# Fitting an antibody to a charged surface on NAD kinase

A protein surface that mixes acids, bases and exposed hydrophobic side chains poses an awkward problem. A binder must cover the greasy patches while compensating for the water it strips from nearby charges. Here that surface belongs to NAD kinase (nadK) from *Syntrophomonas wolfei* subsp. *wolfei*, and the binder is an antibody Fv.

Target sequence: MKIILVNNRFKENTEKKAQEIAGQLSALNVEVIIDNGLDEPYAGTVDFIMVLGGDGTMLRAARRYGQRAIPVLGVNMGTVGFLSNIEINELAEYLPLILREEYSLEARMMLEVAVFQQQSLLTRVFCLNELLLRSNSPRMLSFALEISGQKLEPYRGDGLIVSTTTGSTAYSLSAGGPIADPQLDAFIVTPVASHIINKRPLVVSPEREISLHLLEEREAIIGIDGQIKMDFGAENRVLIKRAPHPLLMVNLKAKPFFTSIDRSLQRQ

Starting design: VH: EVQLVQSGAEVKKPGASVKVSCKASGYTFTNYWIHWVRQAPGQGLEWIGGINPSGGYTTYRRKFQGRVTMTADTSTSTVYMELSSLRSEDTAVYYCTRDYEGSYLVSPDYWGQGTLVTVSS VL: DVQVTQSPSSLSASVGDRVTITCRSSQSLANSYGNTFLSWYLHKPGKAPQLLIYGISNRFSGVPDRFSGSGSGTDFTLTISSLQPEDFATYYCLQGTHQPYTFGQGTKVEIK

Co-folded model of the target and the binder:
């Protein structure tokens, strides 16, 4: 059995804990690849991904491996979030179930984001939570939103969030979007500080294609999962679709989403 | 293993342009950003900008905006930095370096050997 | 622009000495997830910069244990616990959290 162990080297003591866990797994004849985010993703075949850390570490793992249809387990290391399933001190208890593959999987929709300059593709990324379009100056943006070729009235404001249901509890929530059941597939489109009174958050079918572009020259930024930032100008557009593969999250321990909302949100 | 090999020294007159190359090897070229950093004589290090070779997305320090152009050729695993309208203060050693993360400059780990560009009358 | 100021600008030391270099930024270098992109470099004339420390305190592969980094927020420190002959160089911190990314002005470590 081969496992990728994803950690965040920028948090105190995570390197040491990752090595301790790798040693425990090696003692059980598990081959371990450590991914600290500083090198390219491991390209070889693996059976399982174990993420040591909070939601931010899971977001990186999802972007790196989420399209490969590999089971991903979130292991909490002290900060309660929405994407961990077990605590680090429970890992030894659940290891036998992991090795026997005695767990269920929950699919989480991801976004496919393509950024263009005119007609040329500049970059393509996948994300678990959201794309943010925002102003990079004191001036507000004027921008167009199209949903499957249907042009909405122009937006004016600080920006726009296009989120998955998993991302509904992240920046989208802070901007006034609804909390959504992460088992649903949908886009949540949430304006950021809109100056247009009737621009409400939209819940959109995952089969739609969402397009954004600026209507006048302004300095803007595209943010991906709060972790990737790209300059965005009047010559650019972005196309957002449901990604080909969902993130396959491992469930070893029952973690009821609705009864845990308040506790998890206090940790944001 | 991982190597970044830059083009040779250049001598230019004020108002000219220079194009410095950075050839990468030993890793998947399109998975890493290439950033450019310069050091003028007697000065510290100064970040110029960076390019994502996957698709050619660029970001430039504002003071170089309009004078710098970065391009990537994935068929040769080479990044180019062109600086136009050269002035004497552009005399510096120019370095390329790689970093995995695009939104931040996290750990520029491997650096090219540097290219001296001299701008003189 | 985020200003990053090193102290001291230069120092003289002997082999075996403990050396401490500080780096202070004009604003916090933590991002929205609490990650800080502060790195330290060694630079010798005629050579490329060499990465020593990234993310405040993580030693790059092959960097000796005598190098350590610490700090948080706006104040960061590089420590060389026992200076070796190959450590006489100029040291730079780099903040990579906020564009434009900025280096400290450098600290030259010279033989006493």
């Amino acid at each position: 059995m081969k496992i990728i162990l994803v950690n965040n080297r920028f948090k105190e003591n995570t390197e040491k804990k990752a090595q301790e866990i790798a040693g425990q797994l090696s003692a059980l004849n598990v081959e371990v690849i450590i991914d600290n985010g500083l090198d390219e993703p491991y390209a070889g075949t693996v059976d399982f991904i174990m993420v040591l850390g909070g939601d931010g570490t899971m977001l990186r793992a999802a972007r790196r491996y989420g399209q490969r249809a590999i089971p991903v387990l979130g292991v909490n290391m002290g900060t309660v979030g929405f994407l961990s399933n077990i605590e680090i001190n429970e890992l030894a208890e659940y290891l036998p179930l992991i090795l026997r593959e005695e767990y269920s999987l929950e699919a989480r929709m991801m976004l496919e984001v393509a950024v263009f300059q005119q007609q040329s593709l500049l970059t393509r990324v996948f994300c678990l939570n959201e794309l943010l379009l925002r102003s990079n100056s004191p001036r507000m943006l004027s921008f167009a939103l199209e949903i499957s070729g249907q042009k909405l009235e122009p937006y004016r404001g600080d920006g726009l969030i296009v989120s998955t249901t998993t991302g509904s509890t992240a920046y989208s929530l802070s901007a006034g979007g609804p909390i959504a059941d992460p088992q649903l597939d949908a886009f949540i489109v949430t304006p950021v500080a809109s100056h247009i009174i009737n621009k409400r958050p939209l819940v959109v079918s995952p089969e739609r294609e969402i397009s954004l572009h600026l209507l006048e020259e302004r300095e803007a930024i595209i943010g991906i999962d709060g972790q990737i930032k790209m300059d965005f100008g009047a010559e650019n557009r972005v196309l957002i679709k449901r990604a080909p593969h969902p993130l396959l999250m491992v469930n070893l321990k029952a973690k009821p989403f609705f009864t845990s909302i308040d506790r998890s949100l206090q940790r944001q | 293993e991982v190597q970044l090999v830059q083009s040779g020294a250049e001598v230019k007159k004020p108002g000219a342009s220079v194009k410095v190359s950075c050839k990468a090897s030993g890793y998947t070229f399109t998975n890493y950003w290439i950033h450019w950093v310069r050091q003028a004589p007697g000065q510290g290090l100064e970040w110029i900008g960076g390019i994502n070779p996957s698709g050619g997305y660029t970001t430039y320090r504002r003071k170089f905006q309009g004078r710098v152009t970065m391009t990537a050729d994935t068929s040769t695993s080479t990044v180019y930095m062109e600086l136009s309208s050269l002035r004497s203060e552009d005399t510096a050693v120019y370095y390329c370096t790689r970093d995995y993360e695009g939104s931040y400059l996290v750990s520029p780990d491997y650096w090219g050997q540097g290219t001296l560009v001299t701008v003189s009358s | 622009d985020v200003q990053v100021t090193q102290s001291p600008s230069s120092l003289s030391a002997s082999v075996g000495d403990r050396v401490t270099i500080t780096c202070r930024s004009s604003q916090s270098l933590a991002n929205s997830y609490g990650n800080t992109f502060l790195s330290w470099y060694l630079h010798k004339p005629g050579k490329a910069p060499q990465l020593l420390i990234y993310g405040i305190s993580n030693r790059f592969s092959g960097v000796p244990d005598r190098f350590s980094g610490s700090g948080s927020g706006t104040d960061f420190t590089l420590t060389i616990s026992s200076l070796q002959p190959e450590d006489f160089a100029t040291y730079y911190c780099l903040q990579g959290t906020h564009q434009p990314y900025t280096f400290g002005q450098g600290t030259k470590v010279e033989i006493k």

Every structure and binding effect here is a computer prediction, not a measurement. Antibody residues carry H: or L: for the heavy or light chain and are numbered sequentially along each chain; target residues have no prefix. Each mutant is built on and compared with the reference, the best design so far. Initially that is the starting design, which has no reliably modelled position on the target.

## 1. H:Y57W and H:S103T

Pairing H:Y57W in CDR-H2 with H:S103T in CDR-H3 leaves predicted binding equally poor. One mutation enlarges an aromatic side chain and the other adds a methyl group, but no dependable pose emerges. Neither is kept.

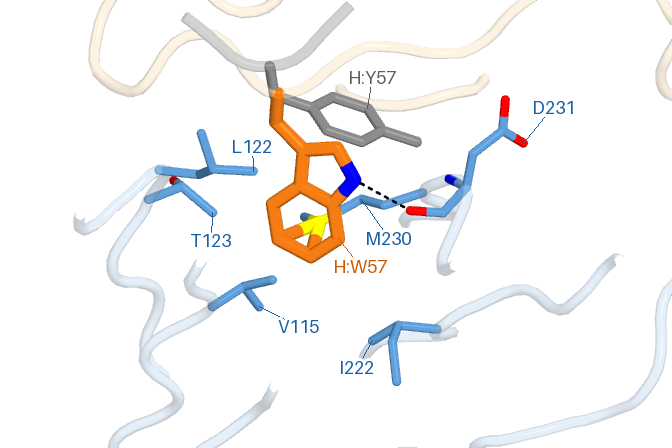
H:Y57W is shown with the old side chain gray, the new one orange, and target residues including L122, T123 and M230 blue. Here and below, any dashes link polar atoms that lie close in one sampled model; a bond that most other predictions lack is treated as absent in the text.

## 2. H:G55M and H:Y104S

With H:G55M in CDR-H2 and H:Y104S in CDR-H3, predicted binding is just as weak. A flexible glycine gains a hydrophobic side chain and a tyrosine loses its ring, yet the placement remains uncertain. The reference stays.

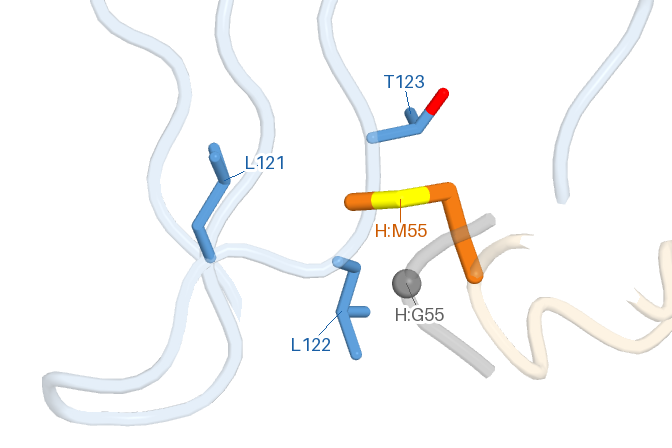
H:G55M is shown with target L121, L122 and T123.

## 3. H:N31K and H:S103T

The predicted effect of H:N31K with H:S103T is neutral. Adding a positive charge to CDR-H1 alongside the threonine yields no trustworthy interface, so both are dropped.

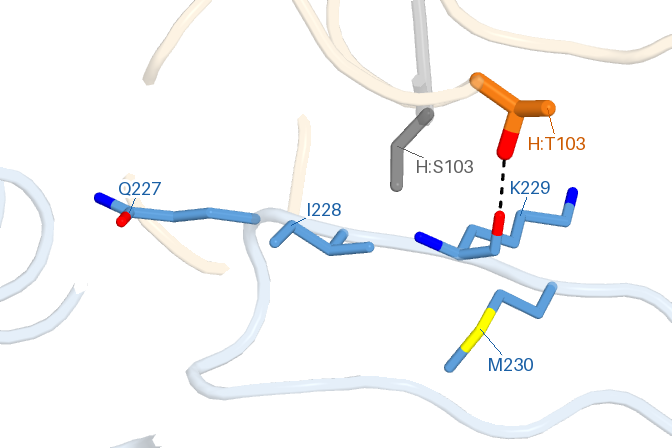
H:S103T appears with target Q227, I228, K229 and M230.

## 4. H:Y104F

Alone, H:Y104F makes no difference to the poor predicted binding. Removing this CDR-H3 hydroxyl leaves the pose unresolved, and the starting design remains the reference.

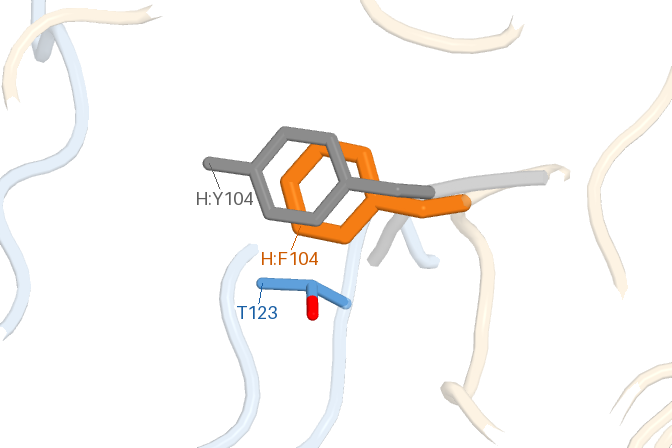
H:Y104F is shown with target T123, with the old binder overlaid on the new pose.

## 5. H:S103T, L:N31D and L:N35E

Combining H:S103T with L:N31D and L:N35E is predicted to boost binding. The threonine has not helped in earlier combinations, which suggests a role for the new acids in CDR-L1. The pose is still uncertain, however, so contacts cannot explain the gain. All three mutations carry forward.

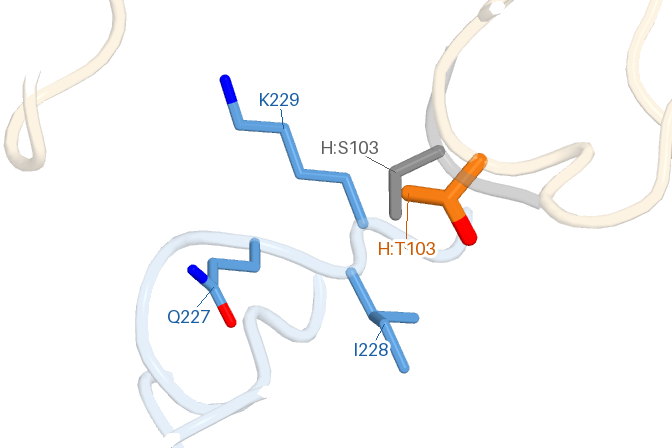
H:S103T is drawn with target Q227, I228 and K229.

## 6. H:S107D and L:E35D

For H:S107D with L:E35D, the predicted effect is strongly positive, and a well-defined pose appears. In CDR-H3, H:D107 forms a salt bridge with R9. In CDR-L1, L:D35 hydrogen-bonds to N8, rests against F10 and forms salt bridges with K11 and R60.

Acids suit this basic patch, and aspartate, one methylene shorter than glutamate, may position its charge better. The individual contributions cannot be separated, and the pair enters the reference.

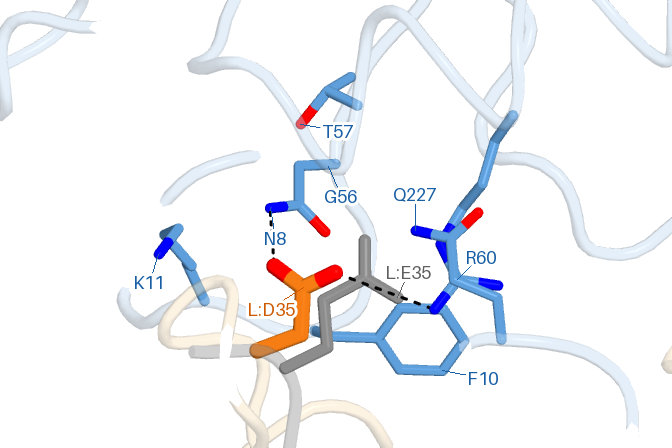
L:E35D is shown among target residues including N8, F10, K11 and R60.

## 7. H:D107S and L:Q99L

Together, H:D107S and L:Q99L are predicted to diminish binding. Serine gives up the R9 salt bridge and only grazes L38, while L:99 in CDR-L3 has no lasting contact in either form. H:E101 also loses R9, and H:T103 loses M230. New hydrogen bonds to R9 from L:Y54 and L:N58 apparently fail to compensate, and the reference stands.

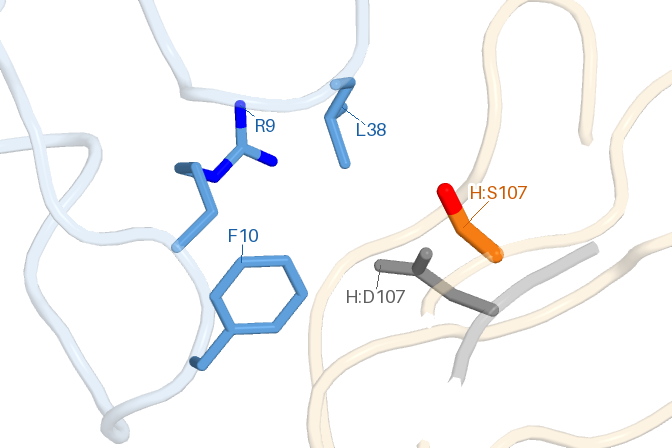
H:D107S appears with target R9, F10 and L38.

## 8. H:V106Y and H:D107S

Predicted binding is about unchanged when H:V106Y accompanies H:D107S in CDR-H3. Valine meets only F10, whereas tyrosine lies against both R9 and F10, and H:S107 replaces the R9 salt bridge with a hydrogen bond. The broader packing may offset the lost charge pairing. The mutant is not adopted.

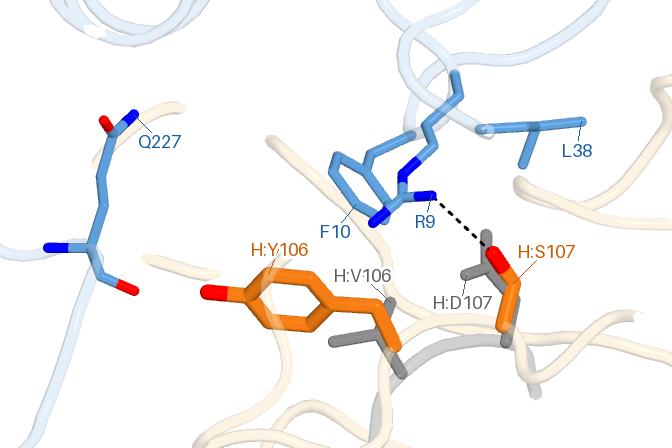
H:D107S and H:V106Y are shown with target R9, F10, L38 and Q227.

## 9. H:N31R and H:D107S

H:N31R with H:D107S has a strongly negative predicted effect. In the reference, H:N31 in CDR-H1 hydrogen-bonds to E40 and H:D107 pairs with R9; the mutant cannot be placed reliably at all. Arginine could complement E40 in charge but may be too long for this spot. Both mutations are discarded.

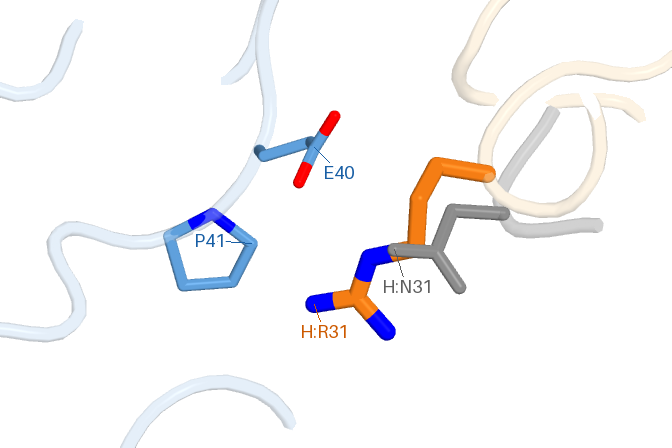
H:N31R is drawn with target E40 and P41.

## 10. H:T103I and H:D107S

The predicted effect of H:T103I plus H:D107S is probably negative. Isoleucine preserves threonine's packing against K229 and M230, but it has no hydroxyl, and the hydrogen bond to the K229 backbone disappears. The H:D107 salt bridge goes too, which may add to the cost despite a new hydrogen bond from H:N52 to T123. The reference holds.

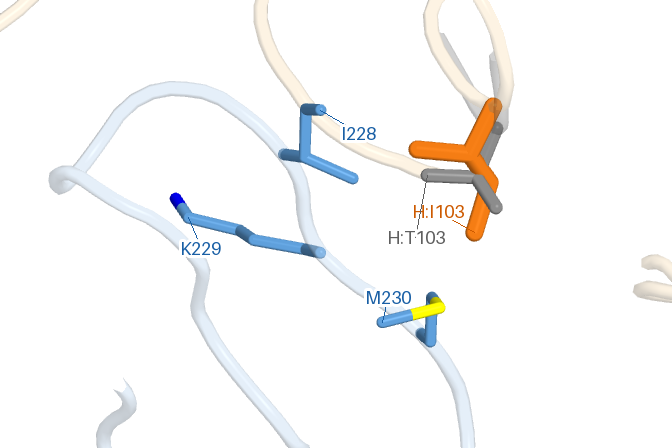
H:T103I is shown with target I228, K229 and M230.

## 11. H:G102D, H:V106F and H:D107S

The CDR-H3 trio H:G102D, H:V106F and H:D107S is predicted to boost binding. H:D102 settles against I228, where glycine has no persistent contact. H:F106 gives up valine's contact with F10, and H:S107 merely brushes F10 and L38.

Elsewhere in the loop, H:E101 switches its salt bridge from R9 to R64, H:Y104 hydrogen-bonds to Q227, and H:L105 picks up F10. The gain may therefore reflect a better fit of the whole loop. This mutant becomes the reference.

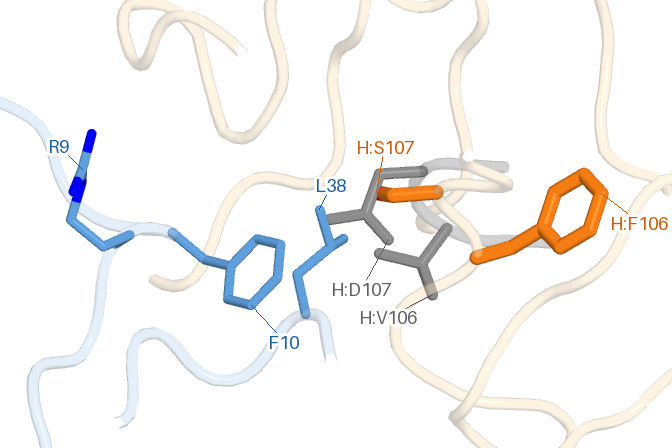
H:D107S and H:V106F appear with target R9, F10 and L38.

## 12. H:T28Y, H:L105F, L:D35W, L:T36L and L:N58D

Introducing H:T28Y, H:L105F, L:D35W, L:T36L and L:N58D is predicted to diminish binding sharply, and no credible pose survives. In the reference, H:T28 in CDR-H1 only skims E40, while H:L105 covers F10 and R60. L:D35 engages N8, F10 and K11, L:T36 shares a backbone hydrogen bond with F10, and L:N58 in CDR-L2 hydrogen-bonds to R9.

Replacing a small, well-connected acid with bulky tryptophan is a plausible cause, though five simultaneous mutations prevent a firm assignment. None is kept.

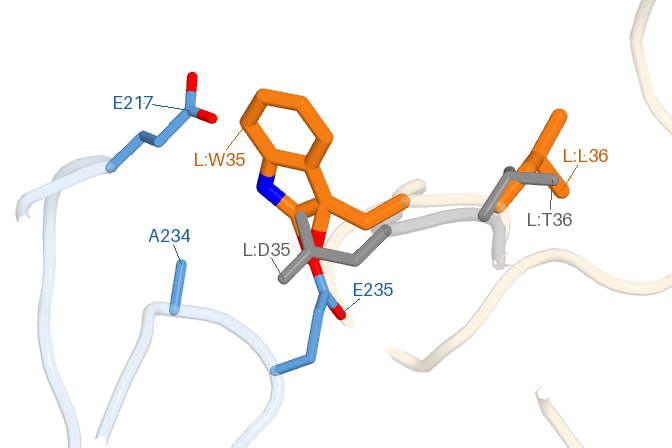
L:D35W and L:T36L are shown with target E217, A234 and E235, with the old binder overlaid on the new pose.

## 13. H:W33Y, H:Y57W, H:D102G, L:S32D and L:H98D

For H:W33Y, H:Y57W, H:D102G, L:S32D and L:H98D together, the predicted effect is positive. H:W57 loses tyrosine's hydrogen bond to the D231 backbone but extends its packing from L122 and M230 to T123 and D231. In CDR-L3, L:D98 forms a salt bridge with K229, where histidine has no stable partner.

These gains plausibly outweigh losing the H:D102 contact with I228 and an H:E101 salt bridge with R60. Neither H:Y33 in CDR-H1 nor L:D32 in CDR-L1 consistently touches the target. All five mutations join the reference.

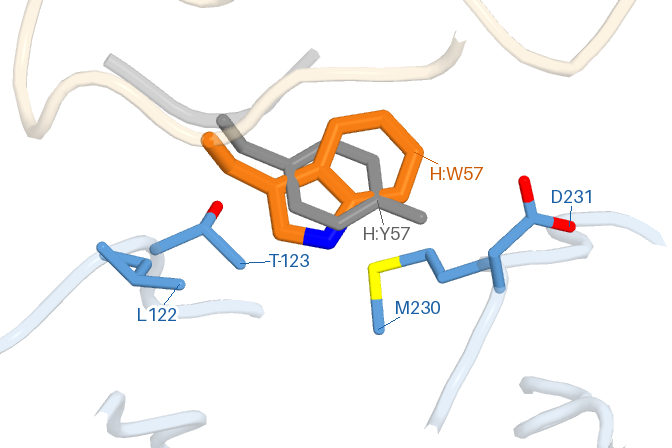
H:Y57W is drawn with target L122, T123, M230 and D231.

## 14. H:G102S

The single mutation H:G102S is predicted to diminish binding greatly. Glycine makes no lasting contact, and serine only brushes V125 and I228. Despite some new packing elsewhere, H:Y32 stops packing against E40, and H:N52 and H:W57 lose T123.

Serine may alter the shape of CDR-H3. Because the larger aspartate is tolerated in mutant 11, size alone is an unconvincing explanation. Glycine stays.

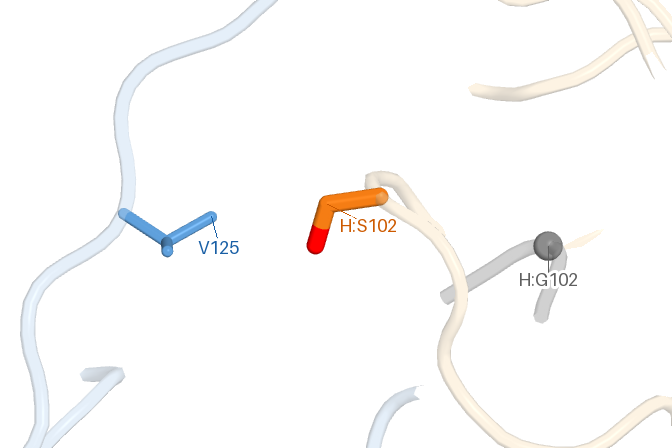
H:G102S is shown with target V125, with the old binder overlaid on the new pose.

## 15. H:T103G and L:F37Y

H:T103G with L:F37Y gives a large negative predicted effect. In CDR-L1, L:Y37 keeps the F10 contact and adds packing and a hydrogen bond with R60. However, H:G103 sheds most of threonine's light contacts along Q227 to M230, H:Y104 loses its Q227 hydrogen bond, and CDR-H2 lets go of T123. Glycine may loosen CDR-H3, or the added hydroxyl may shift the fit. Neither mutation is retained.

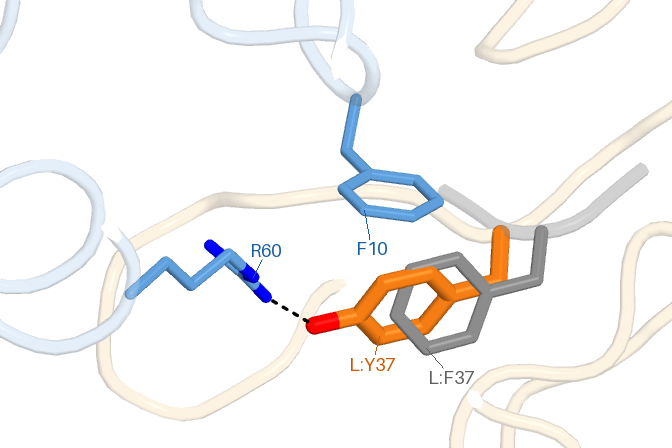
L:F37Y appears with target F10 and R60.

## 16. H:L105F and H:F106Y

With H:L105F and H:F106Y, the predicted effect is roughly neutral. H:F105 covers F10 and R60 just as leucine does, and H:106 remains without a regular partner. Gains elsewhere in CDR-H3, including an H:E101 salt bridge with R60, may balance the CDR-H2 contacts lost at T123 and D231. The reference is unchanged.

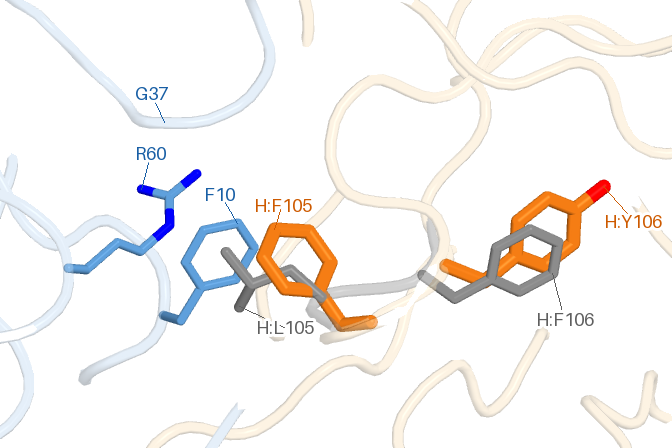
H:L105F and H:F106Y are shown with target F10, G37 and R60.

## The resulting design

Mutant 13 is the best overall, with a confidently modelled interface and far better predicted binding than the start. It carries H:W33Y, H:Y57W, H:S103T, H:V106F, L:N31D, L:S32D, L:N35D and L:H98D.

Final sequence: VH: EVQLVQSGAEVKKPGASVKVSCKASGYTFTNYYIHWVRQAPGQGLEWIGGINPSGGWTTYRRKFQGRVTMTADTSTSTVYMELSSLRSEDTAVYYCTRDYEGTYLFSPDYWGQGTLVTVSS VL: DVQVTQSPSSLSASVGDRVTITCRSSQSLADDYGDTFLSWYLHKPGKAPQLLIYGISNRFSGVPDRFSGSGSGTDFTLTISSLQPEDFATYYCLQGTDQPYTFGQGTKVEIK

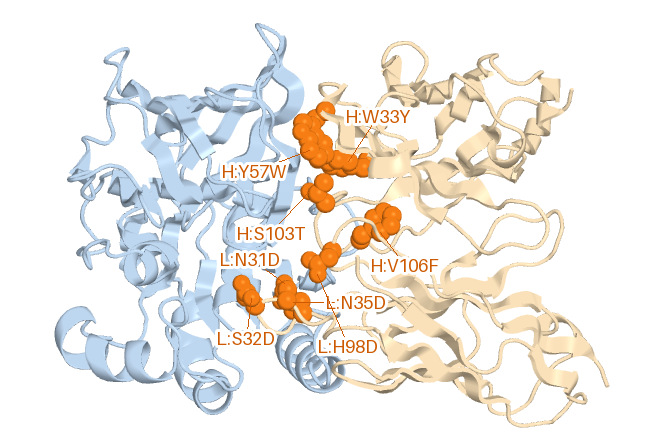
The whole complex shows the target in pale blue and the binder in pale orange, with side chains that differ from the start as orange spheres.

## What this target wants

The predictions favor acids placed against the target's bases: L:D35 at K11, L:D98 at K229 and H:E101 at R64. Acidic target residues take basic or polar partners, with H:R98 at D39, H:R62 at E219, and H:N31 and H:Y32 hydrogen-bonding around E40. An acid at H:107 appears useful in some settings but becomes dispensable when neighbouring residues change.

For packing, the models favor a broad aromatic at H:57 over L122 and M230, tyrosines at H:104 and L:33 near Q227, and hydrophobic cover for F10 from H:L105, L:F37 and L:Y54. Phenylalanine also appears tolerated at H:105.

The clearest thing to avoid is serine at H:102. Evidence from combined mutations also argues against arginine at H:31, replacing H:T103 with glycine or isoleucine, and disturbing the polar network of L:D35, L:T36 and L:N58. An attractive new contact can come with weaker predicted binding, so each mutation needs judging across the whole interface.